The starting design was a 94-residue minibinder that lay against a DUF2642 domain-containing protein from a candidate division NC10 bacterium, pairing its strands with the target's. Every structure and outcome described here came from computational prediction, and none from an experiment.

Target: MKDAVSRFVGQKVIIHLAANWAVIGTVAGVAGDTAEVRDEAGVSTFVNLDRIITIEPYRVQAGTGHYI

Starting design: GITAKVELLYDNRLLITFRSDNEPPITFLFDESSNEDVSFDKENGILTGTADMPDDDGTLTVRFSPDGDNTLAEIIAVDEDGNTETFTLTLRKQ

Predicted complex (target, then binder):
Amino acid sequence: MKDAVSRFVGQKVIIHLAANWAVIGTVAGVAGDTAEVRDEAGVSTFVNLDRIITIEPYRVQAGTGHYI
Amino acid sequence: GITAKVELLYDNRLLITFRSDNEPPITFLFDESSNEDVSFDKENGILTGTADMPDDDGTLTVRFSPDGDNTLAEIIAVDEDGNTETFTLTLRKQ
Repeated sequence: MKDAVSRFVGQKVIIHLAANWAVIGTVAGVAGDTAEVRDEAGVSTFVNLDRIITIEPYRVQAGTGHYI
Repeated sequence: GITAKVELLYDNRLLITFRSDNEPPITFLFDESSNEDVSFDKENGILTGTADMPDDDGTLTVRFSPDGDNTLAEIIAVDEDGNTETFTLTLRKQ
């Protein structure tokens, strides 16, 4: 998993963590057992590599909705 | 305030992201191949997804339903002891 995540450094990804939980952001780096994932607001989520089920490029269809 | 974002992946998985100001967002991934975790009531327009809580033994349910011209979002957290907390939002499409 460490090698796989390291290939995405600098790229926006979807990281699948649990059955229905994910993290979206740009992989800022990998250190030890942890990946730093930074969102568009600059907020970082630190993800334990052992919790990652899959990592994939962020690709969404046009026409997705935003709500307030 | 709280915002919600709904995104559809090219393989019809759903991403639902809730964001509160200056906090890490919470993103749920729903896979339609897992019918137990996602349901859609076409007659009433109700979309429901259930996920395990991160770092925890509880569950989280997110339900989207029509509310006039708006959408009602309910976030229902159930801990391992069965204690329930419900967060309700009225969402306007942007």

The binder's first and eighth strands held the target's tail, around His66 to Ile68, while its third strand formed backbone hydrogen bonds with target Asn20 and Ala22. Binder Leu9 and Leu15 covered a hydrophobic patch formed by target Ile14 and Ile24. Each new design was made from the best so far, the working design, and compared with it. All replacements were in the binder.

The first design carried V6Y/F28T/D37L. Val6 had packed against target Tyr67 and bonded to the Gly65 backbone, while Phe28 and Asp37 only grazed target Asn20. It scored below the start, and no reliable pose emerged. Tyrosine may have crowded the tail, or losing phenylalanine may have loosened the binder's fold.

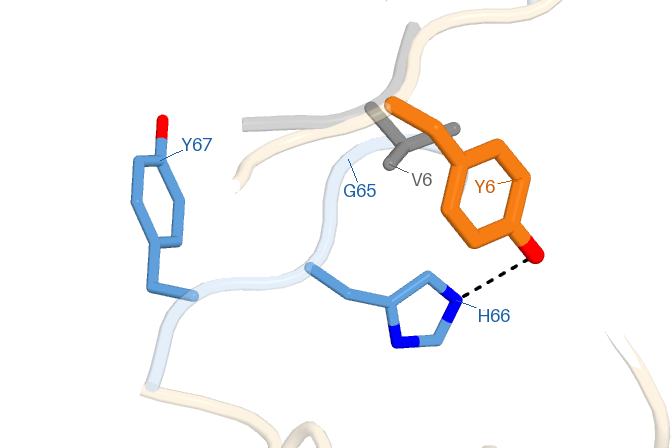
V6Y beside target Gly65, His66 and Tyr67, with the old side chain gray, the new one orange and target residues blue. In every panel, a dashed line is a polar contact in that particular model; the text counts only contacts that most of the models share.

In N12S/R92I, Asn12 had brushed target Gln61, and Arg92 had shared a backbone hydrogen bond with target Ile68. The ranking hardly moved, so the start was retained. Ser12 made no lasting contact and Ile92 only skimmed target Ile68, suggesting that neither original side chain was essential.

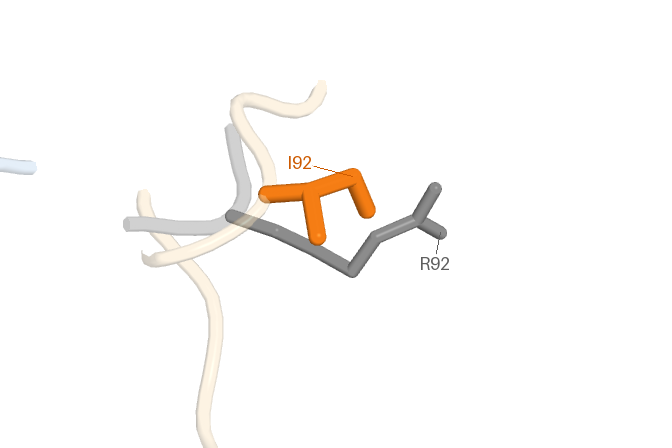
R92I, with the old binder laid onto the new pose.

N35D replaced a loop asparagine that had no consistent contact with the target. Predicted affinity increased, and this became the working design. Asp35 hydrogen-bonded to target Asn20, probably because a charged carboxylate is a stronger acceptor than the amide it replaced.

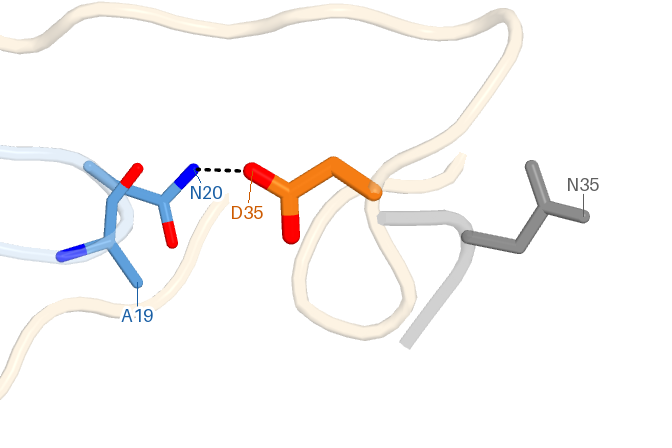
N35D near target Ala19 and Asn20, with the old binder laid onto the new pose.

Next came T27Q/P54D/Q94S. Thr27 had paired with target Ala22 and touched Ile24, Pro54 had rested on target Trp21, and Gln94 had lightly met the tail. The design ranked far lower and could not be placed with confidence. Giving up a strand-favoring threonine and a proline against an aromatic ring could both have contributed.

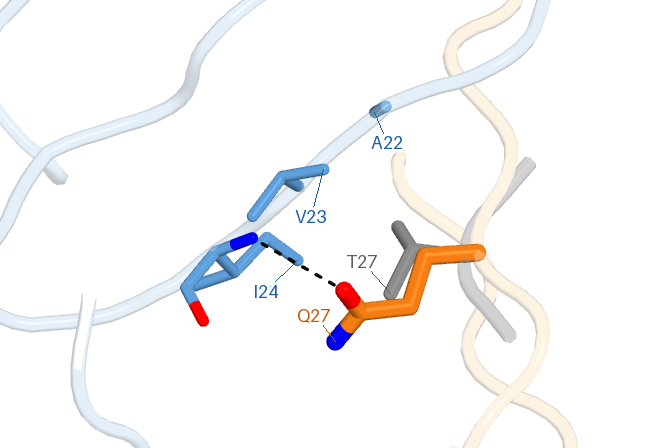
T27Q with target Ala22, Val23 and Ile24.

Y10I/P54D changed the same proline along with Tyr10, which had lain across target Arg59, Val60 and Gln61. This was a poorer predicted binder. Ile10 gained a backbone bond to target Arg59 but no longer covered Gln61, while Asp54 still met target Trp21. Reduced coverage, or a charge against that ring, may explain the decline.

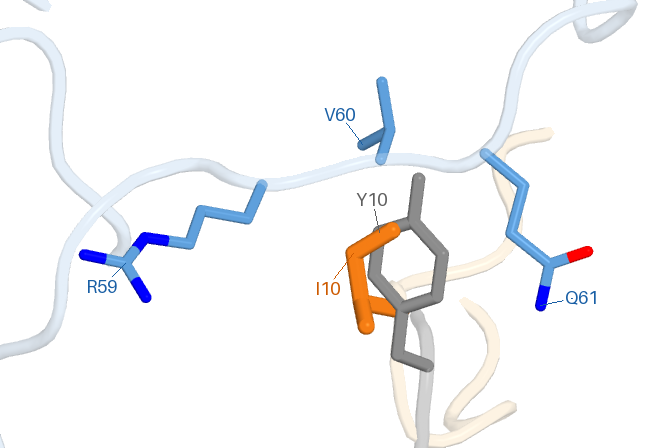
Y10I with target Arg59, Val60 and Gln61.

E7K/Y10N/R13N altered Tyr10 and two charged neighbors. Glu7 had hydrogen-bonded to target Tyr58, and Arg13 had formed a salt bridge with target Glu56. Predicted affinity decreased sharply, leaving no trustworthy pose. Reversing one charge, removing another and dropping an aromatic ring probably stripped too much from one region.

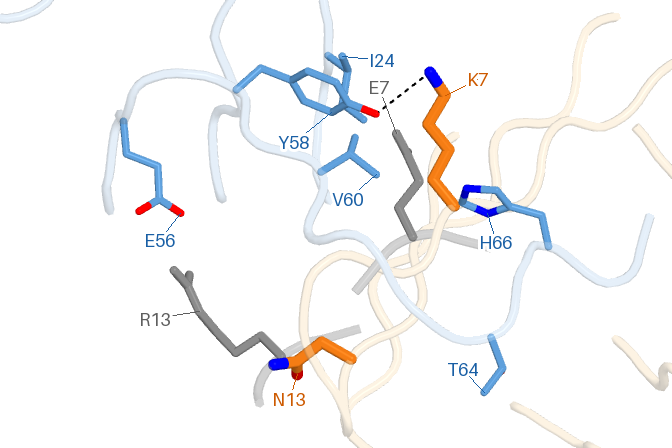
E7K/R13N with target Ile24, Glu56, Tyr58, Val60, Thr64 and His66.

In L8K/E32L, Leu8 had packed against target Gln61 and bonded to its backbone, whereas Glu32 had no regular partner on the target. The pair ranked higher and was carried forward. Lys8 kept the same contacts and Leu32 made no steady ones, so the interface offered no clear explanation.

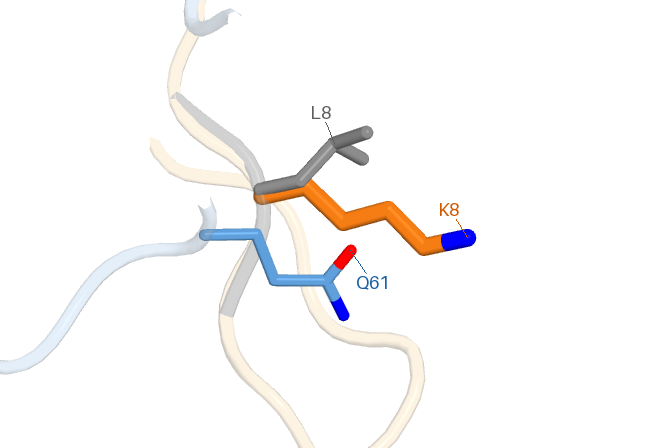
L8K beside target Gln61.

R92L/Q94T changed the binder's end, where Arg92 had bonded to the backbone of target Ile68, and Gln94 had packed against target His66 and Ile68. It scored below the working design. Leu92 scarcely reached the target, and Thr94 kept a hydrogen bond to target His66 but lost the packing. Since isoleucine had been tolerated at 92, shortening residue 94 was a plausible cause.

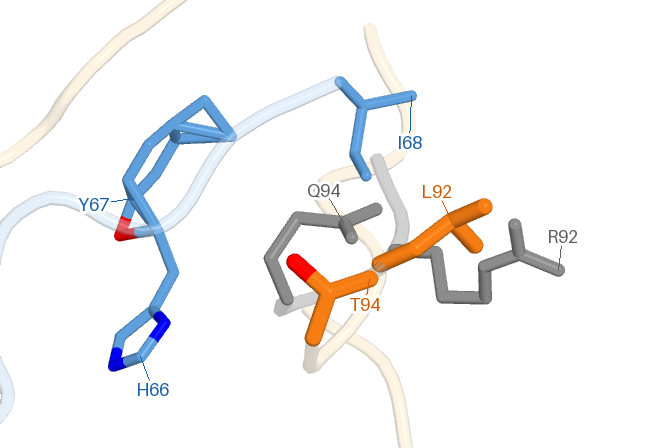
R92L/Q94T with target His66, Tyr67 and Ile68.

Y10N/R19N/R92H replaced Tyr10 on the target's loop, Arg92 beside its tail, and Arg19, the salt-bridge partner of target Asp39. The result ranked worse. His92 preserved the backbone bond, but Asn10 only grazed target Gln61 and Asn19 lost contact, making those two the likelier causes.

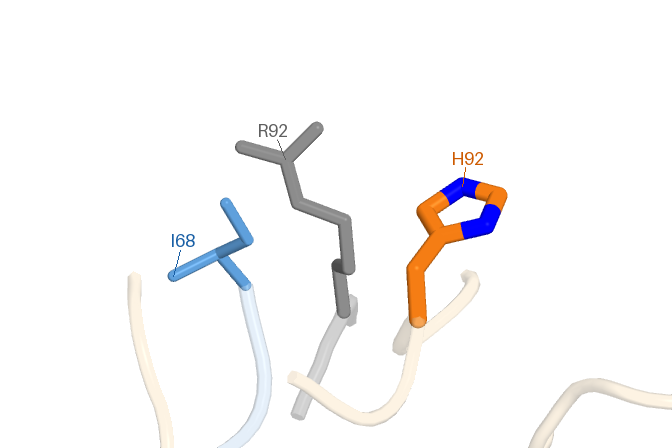
R92H beside target Ile68.

K8L/L9F restored leucine at 8 and enlarged Leu9. Both old residues had hydrogen-bonded to target Gln61, and Leu9 had also nestled against target Ile14 and Val60. This was a much poorer predicted binder, without a dependable pose. Leucine at 8 had docked before, so suspicion fell mainly on a phenylalanine too bulky for its site.

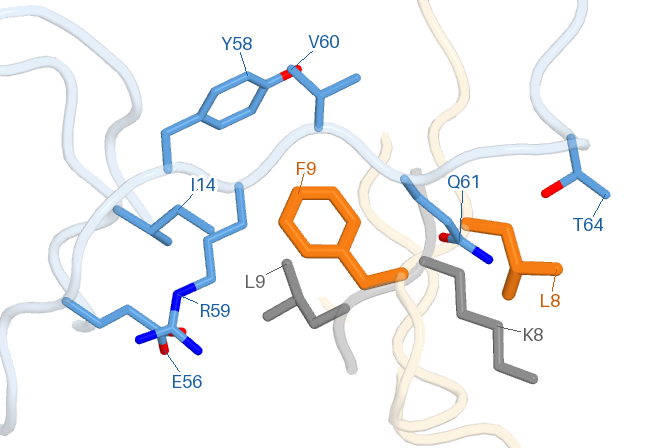
K8L/L9F with target Ile14, Val60, Gln61 and their neighbors.

Y10W/L29K/F30L combined a change at Tyr10 with two in the third strand. Leu29 had leaned on target His16 and bonded through its backbone to target Asn20, against which binder Phe30 had packed. The design scored far below the working design. Lys29 added hydrogen bonds to target His16, Ala18 and Ala19, but Leu30 disengaged and Trp10 missed target Val60. The new bonds may not have repaid the lost packing and the cost of drawing a charge out of water.

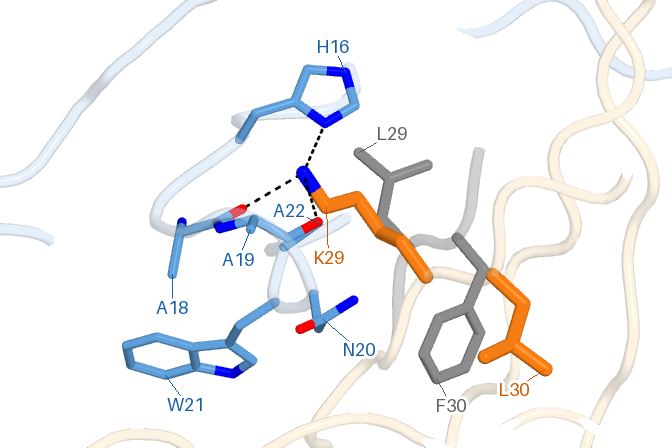
L29K/F30L with target His16 and Ala18 through Ala22.

In K8F/D37N/G49A, Lys8 had held target Gln61, Asp37 had just reached target Asn20, and Gly49 had no stable contact. Predicted affinity increased, and all three entered the working design. Phe8 kept the backbone bond and packed against target Thr64, Asn37 hydrogen-bonded to target Asn20, and Ala49 stayed off the interface. Either new contact, or a strand stiffened by alanine, could have helped.

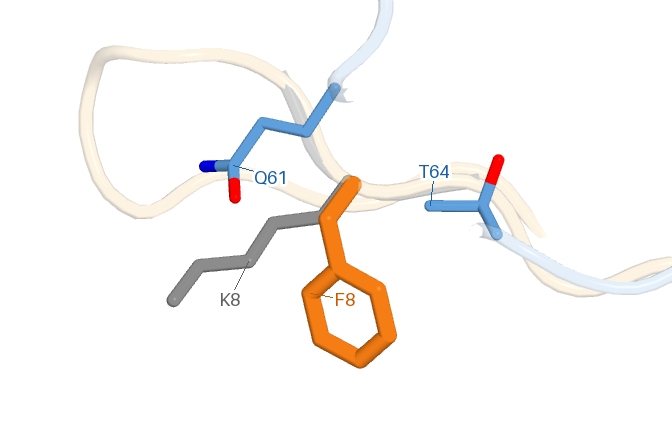
K8F with target Gln61 and Thr64.

E36P/T71L/K93R followed. Glu36 had made no steady contact, Thr71 had packed against target Tyr67, and Lys93 had brushed target His66 and Tyr67. The design ranked about level and was not kept. Leu71 still met target Tyr67, and Arg93 hydrogen-bonded to target Thr64 and Tyr67. Losses elsewhere, including the Phe8 packing on target Thr64, perhaps offset these gains.

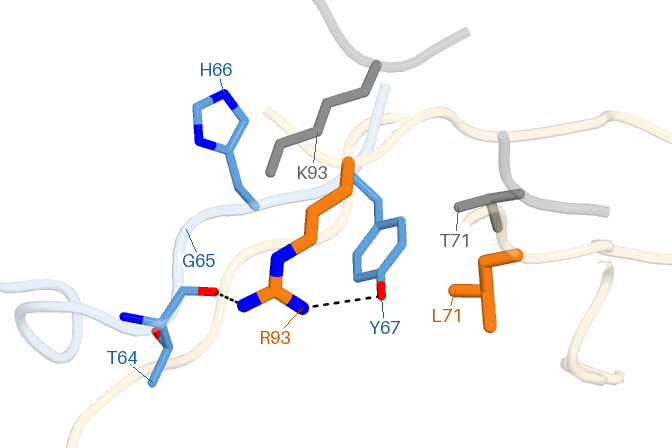
T71L/K93R with target Thr64 through Tyr67.

Y10K/K42E exchanged the tyrosine spanning target Arg59 to Gln61 and a loop lysine outside the interface. It ranked lower. Lys10 barely met target Gln61 and Glu42 found no partner. A flexible, positive side chain was probably a poor substitute for a flat ring beside target Arg59.

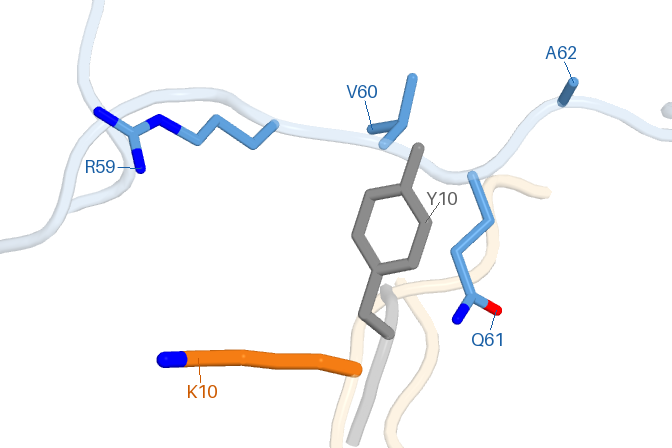
Y10K with target Arg59 through Ala62.

E36P was then made alone, at a loop position with no lasting target contact. Predicted affinity decreased. Pro36 also stayed clear of the target, but may have constrained the loop carrying binder Asp35 and Asn37. By inference, T71L/K93R had compensated for it earlier.

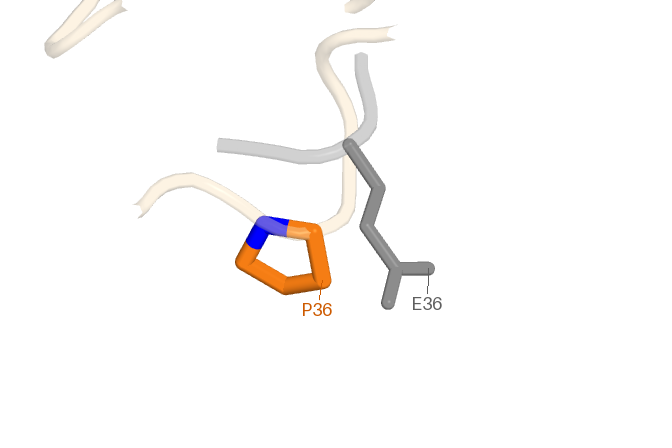
E36P in the binder.

K42E by itself changed the lysine that lay outside the interface. The design scored about the same, and the working design stood. Glu42 again made no regular contact, pointing to Y10K as the cause of the earlier pair's decline.

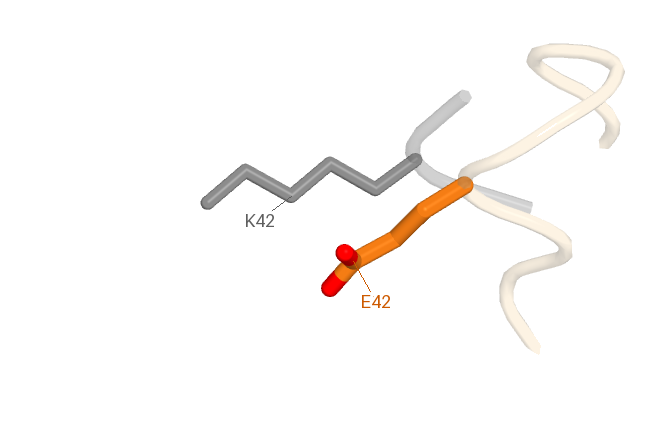
K42E in the binder.

The best design overall therefore carried L8F/E32L/N35D/D37N/G49A. It ranked far better than the start, and its interface was predicted with moderate confidence.

Final design: GITAKVEFLYDNRLLITFRSDNEPPITFLFDLSSDENVSFDKENGILTATADMPDDDGTLTVRFSPDGDNTLAEIIAVDEDGNTETFTLTLRKQ

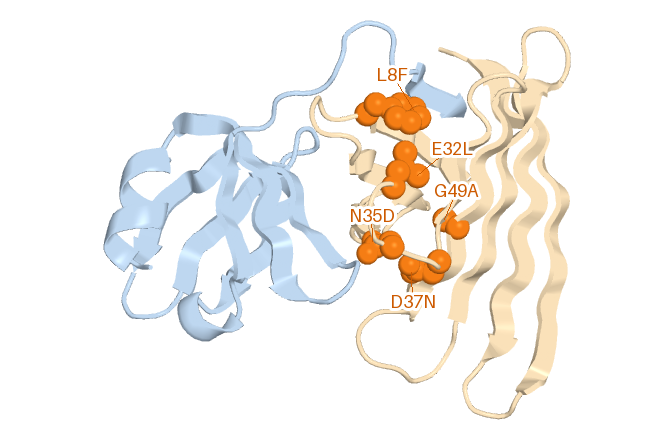
The final complex, with the target pale blue, the binder pale orange and side chains that differ from the start as orange spheres.

The predictions favored a binder that kept its backbone paired with the target's tail and with target Asn20 and Ala22. They also favored polar partners for target Asn20: aspartate at binder position 35, the only gain traced to a single replacement, and possibly asparagine at 37. Tyrosine suited position 10, and every design that replaced it ranked lower. Evidence from combined replacements supported phenylalanine at 8 and 30, leucine at 9 and 29, threonine at 27, proline at 54 and glutamine at 94. It likewise supported binder Glu7, Arg13 and Arg19 opposite target Tyr58, Glu56 and Asp39.

The predictions disfavored proline at binder position 36 and, less certainly, bulky rings at 6 and 9 or charges at 29 and 54. Extra hydrogen bonds were no guarantee of higher predicted affinity when existing packing was lost.